Q: What surface of the target does this binder cover? The target is 2-hydroxychromene-2-carboxylate isomerase from Nostocales, and the design is a 63-residue minibinder.

Target sequence: MPQRIKVYSYSIYHSANSYIGIILAEKSLQGLPVDIERRPIYIPKERGIKVADLQGGNESAAVSLYHKEDCLRWAKKYGIEIRFKELEEFRRWVKRWQEMKFAREELPARAYYAARGSGKEHLLDAAFYRASYVDLLDVNDESVIRKVANDVGLNGDRILELAQDEAAKQAAVEALAEYDQFGCPGVPTWVVEGEKFWGKDRVDWLTEKVKELSLTAP

Starting binder: SEEERRRIMSSPEYKEFVRESAELLREAEKNGEKDDFIRFLYDILADHAGRDEIVENILREFR

A: It covers a largely hydrophobic stretch formed by target L87, F90, W93, V94 and W97, bordered by the positive R91, K95 and R104. Binder helices 2 and 3 lie against it, while helix 3 and the following loop also reach target V51, L54 and L65. All structures and outcomes here are computed, not measured.

Q: Binder D35 and L45, in helix 3, rest on target V51 and F90 respectively. Does the binder do better with D35->P/L45->Q?

A: No, predicted binding is far worse, and no reliable pose emerges. Proline may disturb the helix, and glutamine may be too polar for target F90, but the effects cannot be separated. The starting binder remains the working design.

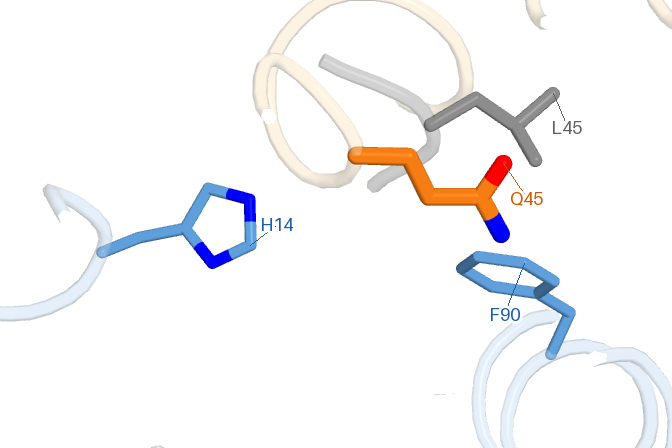
Binder L45->Q near target H14 and F90, with the mutant laid onto the earlier pose, the old side chain gray, the new one orange and target residues blue. These views use one predicted model apiece and draw its polar contacts as dashes; only those that persist from model to model count as bonds in the text.

Q: Binder L24 in helix 2 touches target V94 and Q98, and binder F40 in helix 3 touches target W93, V94, W97 and M100. Does L24->Y/F40->M impair binding?

A: No, predicted binding is left intact. Tyrosine adds target K95, methionine loses target M100, and binder D52 loses its hydrogen bond to target S60. Gains and losses may cancel, and neither replacement is kept.

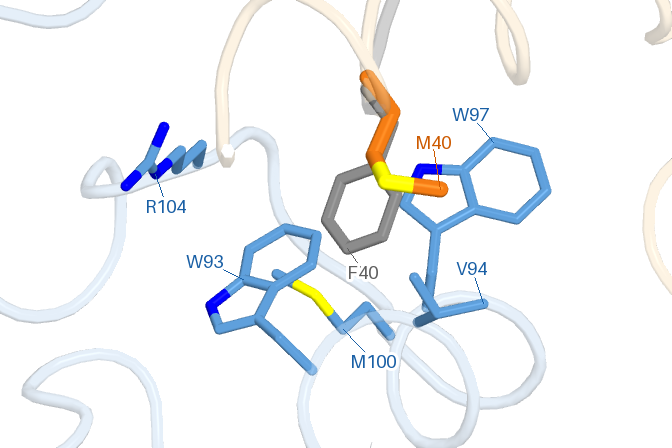
Binder F40->M among target W93, V94, W97, M100 and R104.

Q: Binder I38 in helix 3 sits against target V51. Which binds more tightly, the I38->F mutant or the working design?

A: The working design is predicted to, so it stays. The mutant cannot be placed with confidence; perhaps the ring is too bulky for the space beside target V51.

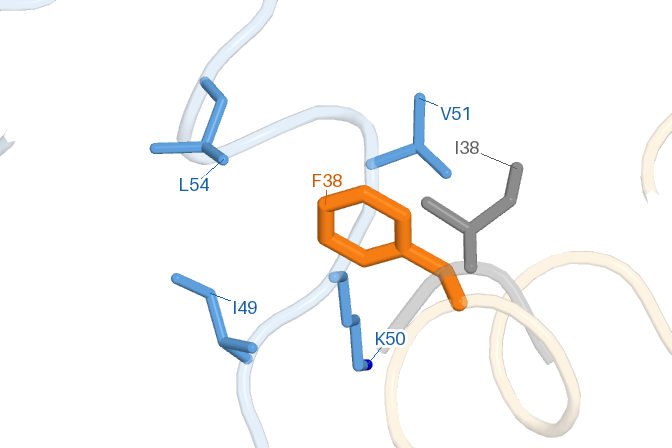
Binder I38->F near target I49, K50, V51 and L54.

Q: Binder L59 in helix 4 grazes target Q55, while binder F40 lies on the tryptophan patch. Does F40->M/L59->N weaken the interaction?

A: Yes, the modelled interaction weakens, and the pair is dropped. Methionine again loses target M100, asparagine makes no lasting contact, and other contacts with target S60, Q98 and R104 fall away. Asparagine may unsettle helix 4, or the earlier tyrosine may mask a cost of methionine that shows here.

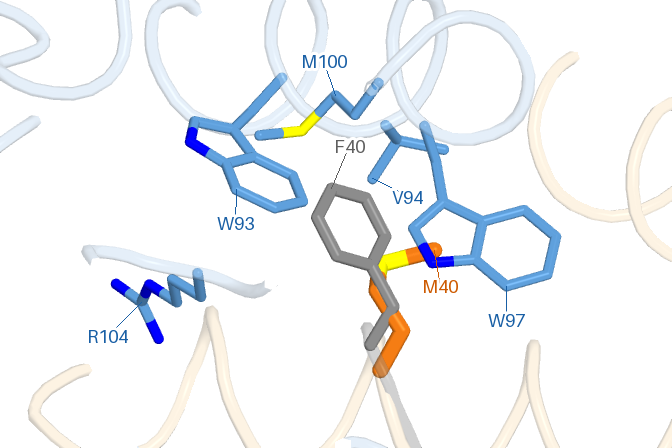
Binder F40->M beside target W93, V94, W97, M100 and R104.

Q: Binder S21 in helix 2 just reaches target V94, and binder D36 in helix 3 leans on target W97. How does S21->E/D36->V rate?

A: Very harmful, most likely, so it is not kept. No dependable pose explains why. Glutamate might push charge against a hydrophobic surface, and valine is not especially favorable in helices.

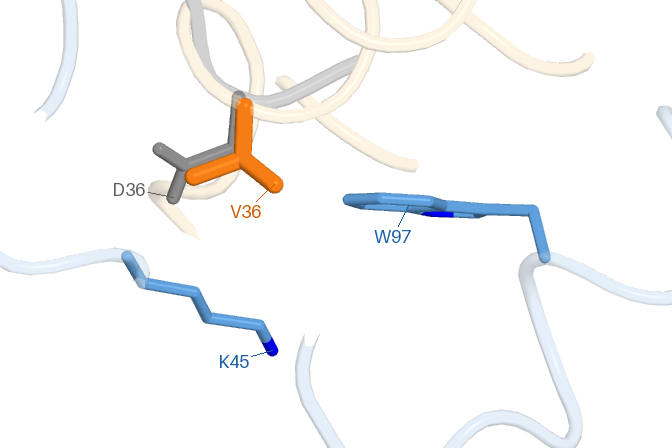
Binder D36->V near target K45 and W97, with the mutant laid onto the earlier pose.

Q: Binder D43 in helix 3 forms a salt bridge with target R104, and binder D47 in the loop touches target F84. Is D43->S/D47->E a stronger binder?

A: Yes, it is predicted to be stronger, and it becomes the working design. Serine hydrogen-bonds to target R104, and glutamate to target Y133 and the backbone of target A16, although contacts with target Q55 and S60 are lost. Glutamate's extra carbon plausibly supplies the reach, but either replacement could contribute.

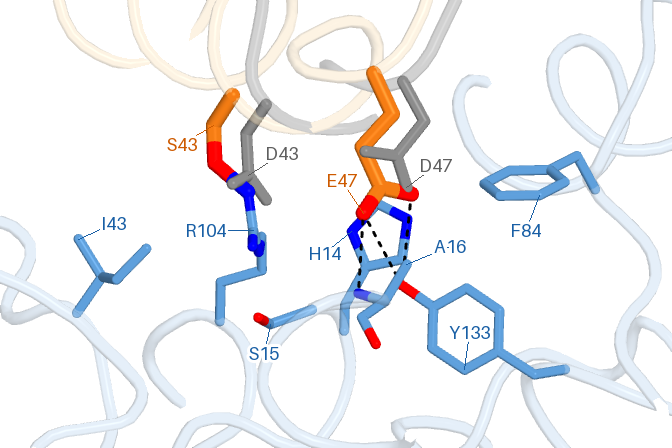
Binder D43->S/D47->E with target A16, F84, R104 and Y133.

Q: In helix 2, binder S21 skims target V94, and binder L24 meets target V94 and Q98. Does S21->Y/L24->Y bind better?

A: No, far worse in the prediction, with no trustworthy pose, and the working design stands. Tyrosine at binder position 24 is tolerated in an earlier pairing, so crowding at position 21 is the likelier cause.

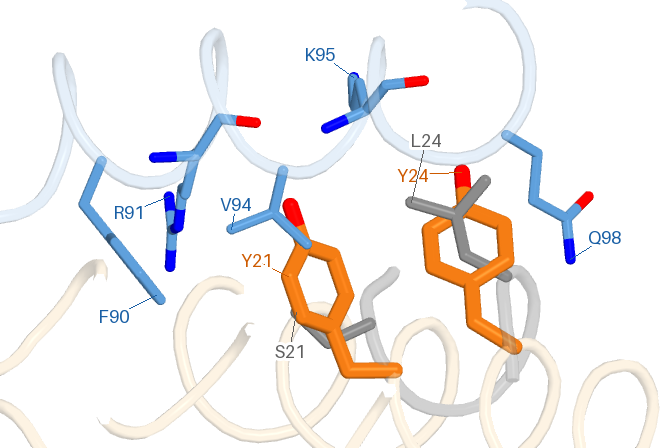
Binder S21->Y/L24->Y near target F90, R91, V94, K95 and Q98.

Q: Binder E33 in helix 3 lies against target W97, while binder G50 in the loop has no stable partner. Does E33->R/G50->F impair binding?

A: No, it improves predicted binding, and both are carried forward. Arginine stays on target W97, and phenylalanine brushes target A61 and L65. Elsewhere the binder gains packing on target Q55, L87 and F90 but loses it on Q98. A positive side chain may suit the tryptophan ring, though neither replacement is tested alone.

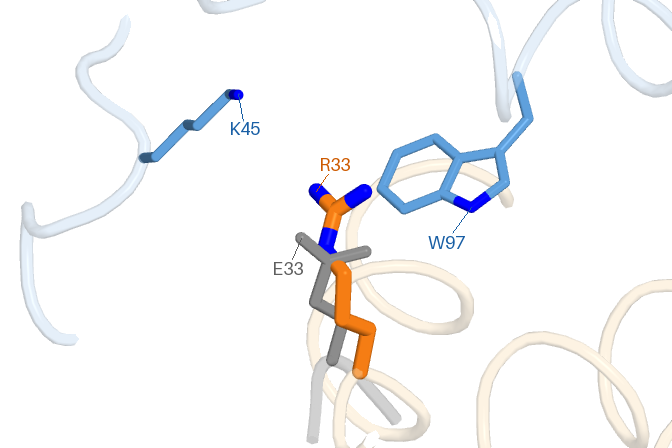
Binder E33->R beside target K45 and W97.

Q: Binder F17 in helix 2 nestles among target L87, F90, R91 and V94. Binder R33 and, faintly, D36 touch target W97. Which binds more tightly, F17->D/R33->M/D36->G or the working design?

A: The working design, by a wide predicted margin, so it stays. Aspartate forms a salt bridge with target R91 but abandons the hydrophobic contacts, and binder E20 loses its own bridge to that arginine. Methionine meets target K45 and W97, which glycine only grazes. Losing the aromatic anchor is probably costly, although it is not isolated.

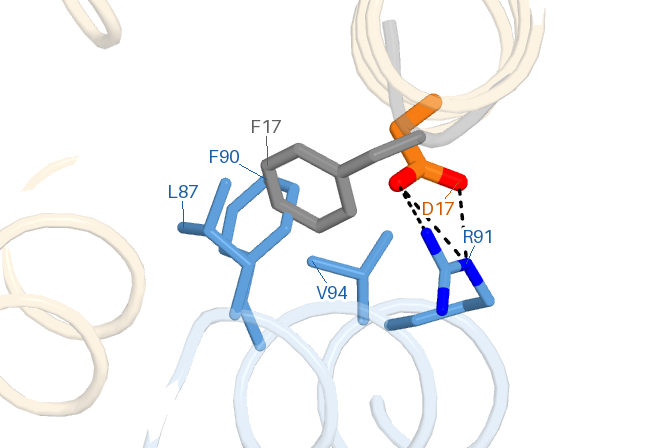
Binder F17->D among target L87, F90, R91 and V94.

Q: Binder L45 in helix 3 contacts target F90. Does L45->M weaken the interaction?

A: No, the computed interaction tightens, and methionine is kept. It still touches target F90, and binder H48 gains a hydrogen bond to target E86. A flexible hydrophobic chain may fit the ring better, whereas the similarly sized glutamine seen earlier is polar.

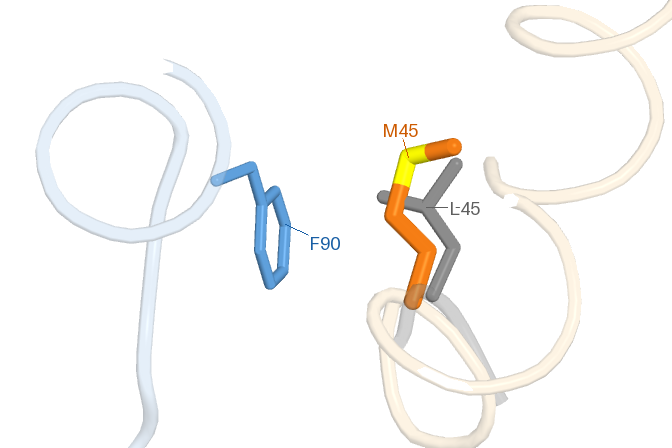
Binder L45->M against target F90.

Q: Binder I44 in helix 3 touches target F90, W93 and R104. Binder E47 lies against target S15, A16 and Y133, hydrogen-bonding to the latter two. How does I44->Y/E47->V rate?

A: Strongly harmful, by prediction, and it is set aside. Tyrosine trades target F90 for M100, valine merely skims target H14, and the bond to target E86 disappears. Valine's side chain cannot hydrogen-bond, which probably explains part of the loss.

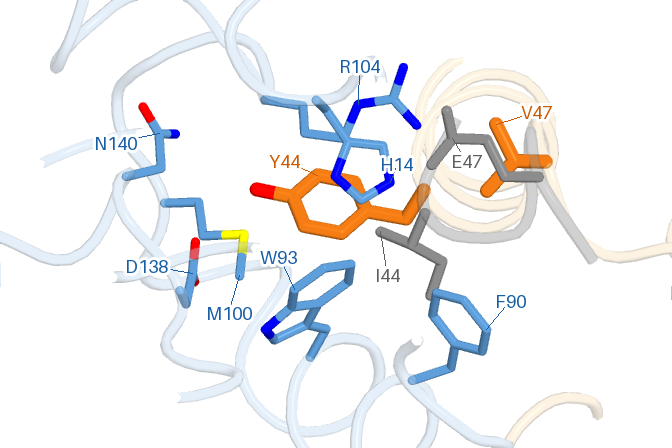
Binder I44->Y/E47->V with target H14, F90, W93, M100 and R104.

Q: With that same loop glutamate bonded to target A16 and Y133, is the single mutant E47->T a stronger binder?

A: No, it is expected to be weaker, so glutamate stays. Threonine makes only glancing contact with target S64, K68 and F84. Although binder S43 regains hydrogen bonds to target R104, threonine seems too short to reach glutamate's partners.

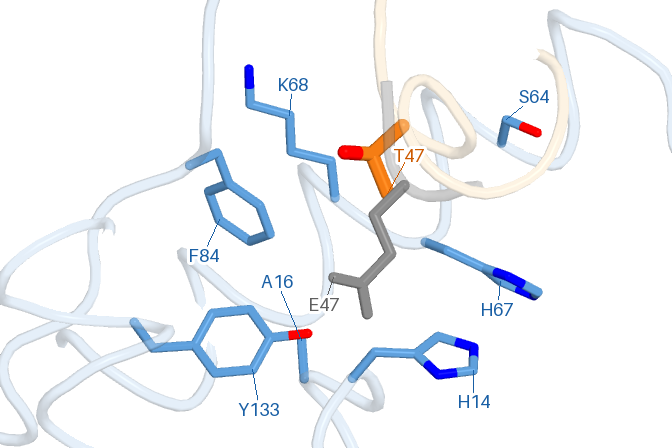
Binder E47->T with target A16, S64, K68, F84 and Y133.

Q: Binder L24 rests on target V94. In the loop, binder H48 touches target F90 and bonds to target E86, and binder A49 meets target S64 and L65. Does L24->V/H48->E/A49->P bind better?

A: Yes, predicted binding is better, and all three join the working design. Valine adds target W97, proline adds target K68, and glutamate keeps target F90 without the hydrogen bond. Binder S43 and D52 gain bonds to target R104 and N58 respectively. Proline may steady the loop, but the credit belongs to the set.

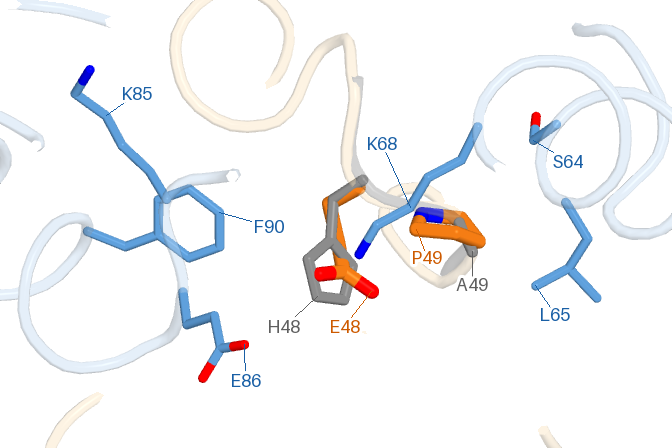
Binder H48->E/A49->P with target S64, L65, K68, E86 and F90.

Q: Binder I44 and M45 share target F90, the former also touching target W93 and R104, and binder E47 holds target A16 and Y133. Does I44->M/M45->R/E47->G impair binding?

A: Yes, modelled binding is severely impaired, and none is kept. The pose shifts and helix 3 loses its packing on target V51. The new methionine retains only target F90, arginine moves to target H14, and glycine hardly reaches target K68. Removing hydrophobic and polar anchors together probably unseats the binder.

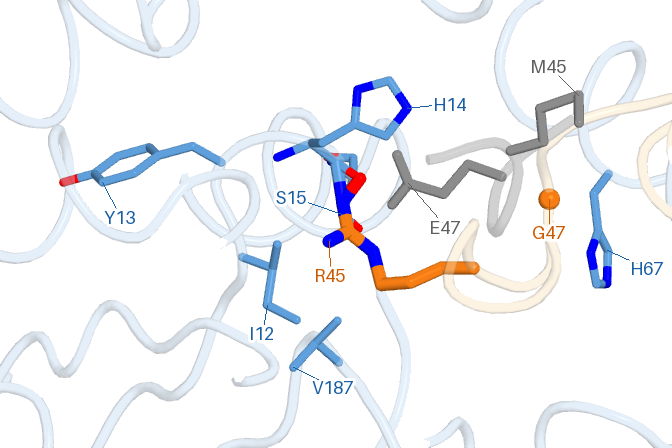
Binder M45->R/E47->G near target I12, Y13, H14 and S15, with the old binder laid onto the new pose.

Q: Binder S43 hydrogen-bonds to target R104, and binder E48 lies on target F90. Which binds more tightly, S43->D/E48->H or the working design?

A: Neither; they look equivalent in the prediction, so nothing changes. Aspartate restores the salt bridge to target R104 but sits near the negative target E105, which may offset it. Histidine regains target E86. These reversions suggest that the earlier gains owe more to the accompanying replacements.

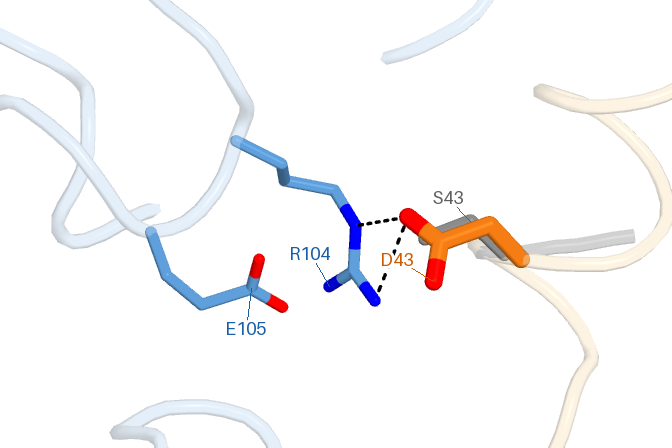
Binder S43->D beside target R104 and E105.

Q: Binder F40 contacts target W93, W97, M100 and R104, binder E47 bonds to target A16 and Y133, and binder P49 meets target S64, L65 and K68. Does F40->I/E47->I/P49->V weaken the interaction?

A: Yes, it greatly weakens the predicted interaction and is discarded. The binder shifts, losing packing on target V51. Binder I40 keeps only target W97 and M100, binder I47 touches target I12 and S15 without hydrogen bonds, and valine preserves proline's contacts. The isoleucines therefore seem the likelier causes.

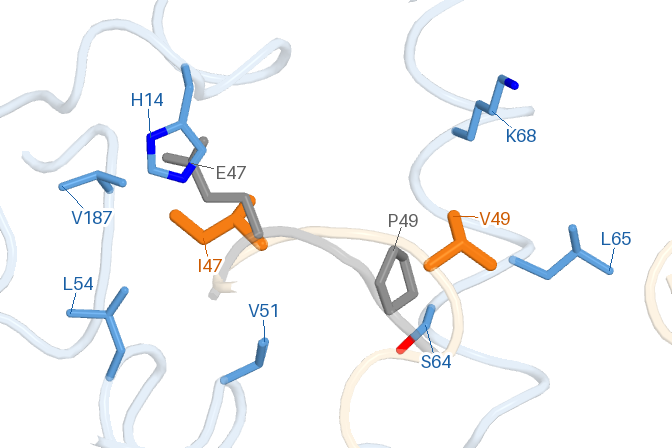
Binder E47->I/P49->V near target H14, S64, L65 and K68, with the old binder laid onto the new pose.

Q: Which design is best overall?

A: The one carrying L24->V/E33->R/D43->S/L45->M/D47->E/H48->E/A49->P/G50->F, which has a confidently modelled interface and is predicted to bind far better than the start.

Final binder: SEEERRRIMSSPEYKEFVRESAEVLREAEKNGRKDDFIRFLYSIMAEEPFRDEIVENILREFR

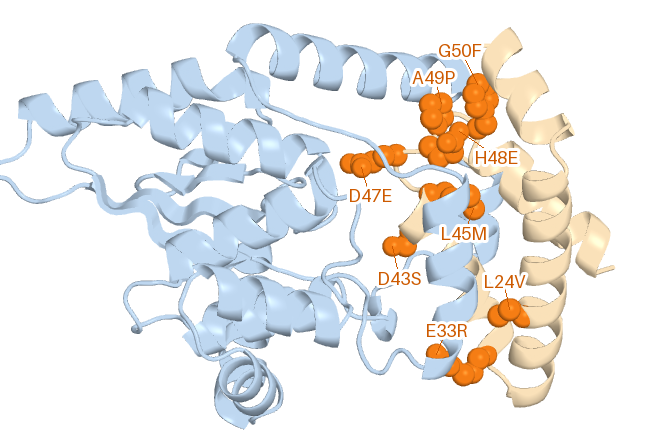
The final complex, with the target pale blue, the binder pale orange and side chains that differ from the start as orange spheres.

Q: What does this target want from a binder?

A: The predictions favor hydrophobic cover from target L87 to W97: aromatic binder F17, F37 and F40, with I44 and a flexible M45. They also favor binder I38 against target V51, and acidic binder E16 and E20 by target R91. In the loop they favor binder E47, long enough to hydrogen-bond to target A16 and Y133. Binder V24, R33, P49 and F50 are supported only in combinations, and positions 43 and 48 accept either polar pair tried.

They disfavor a ring at binder position 38 and short or nonpolar residues at 47. On the less certain evidence of combined replacements, they also discourage large residues at 21 and polar or charged ones at 17 and 45.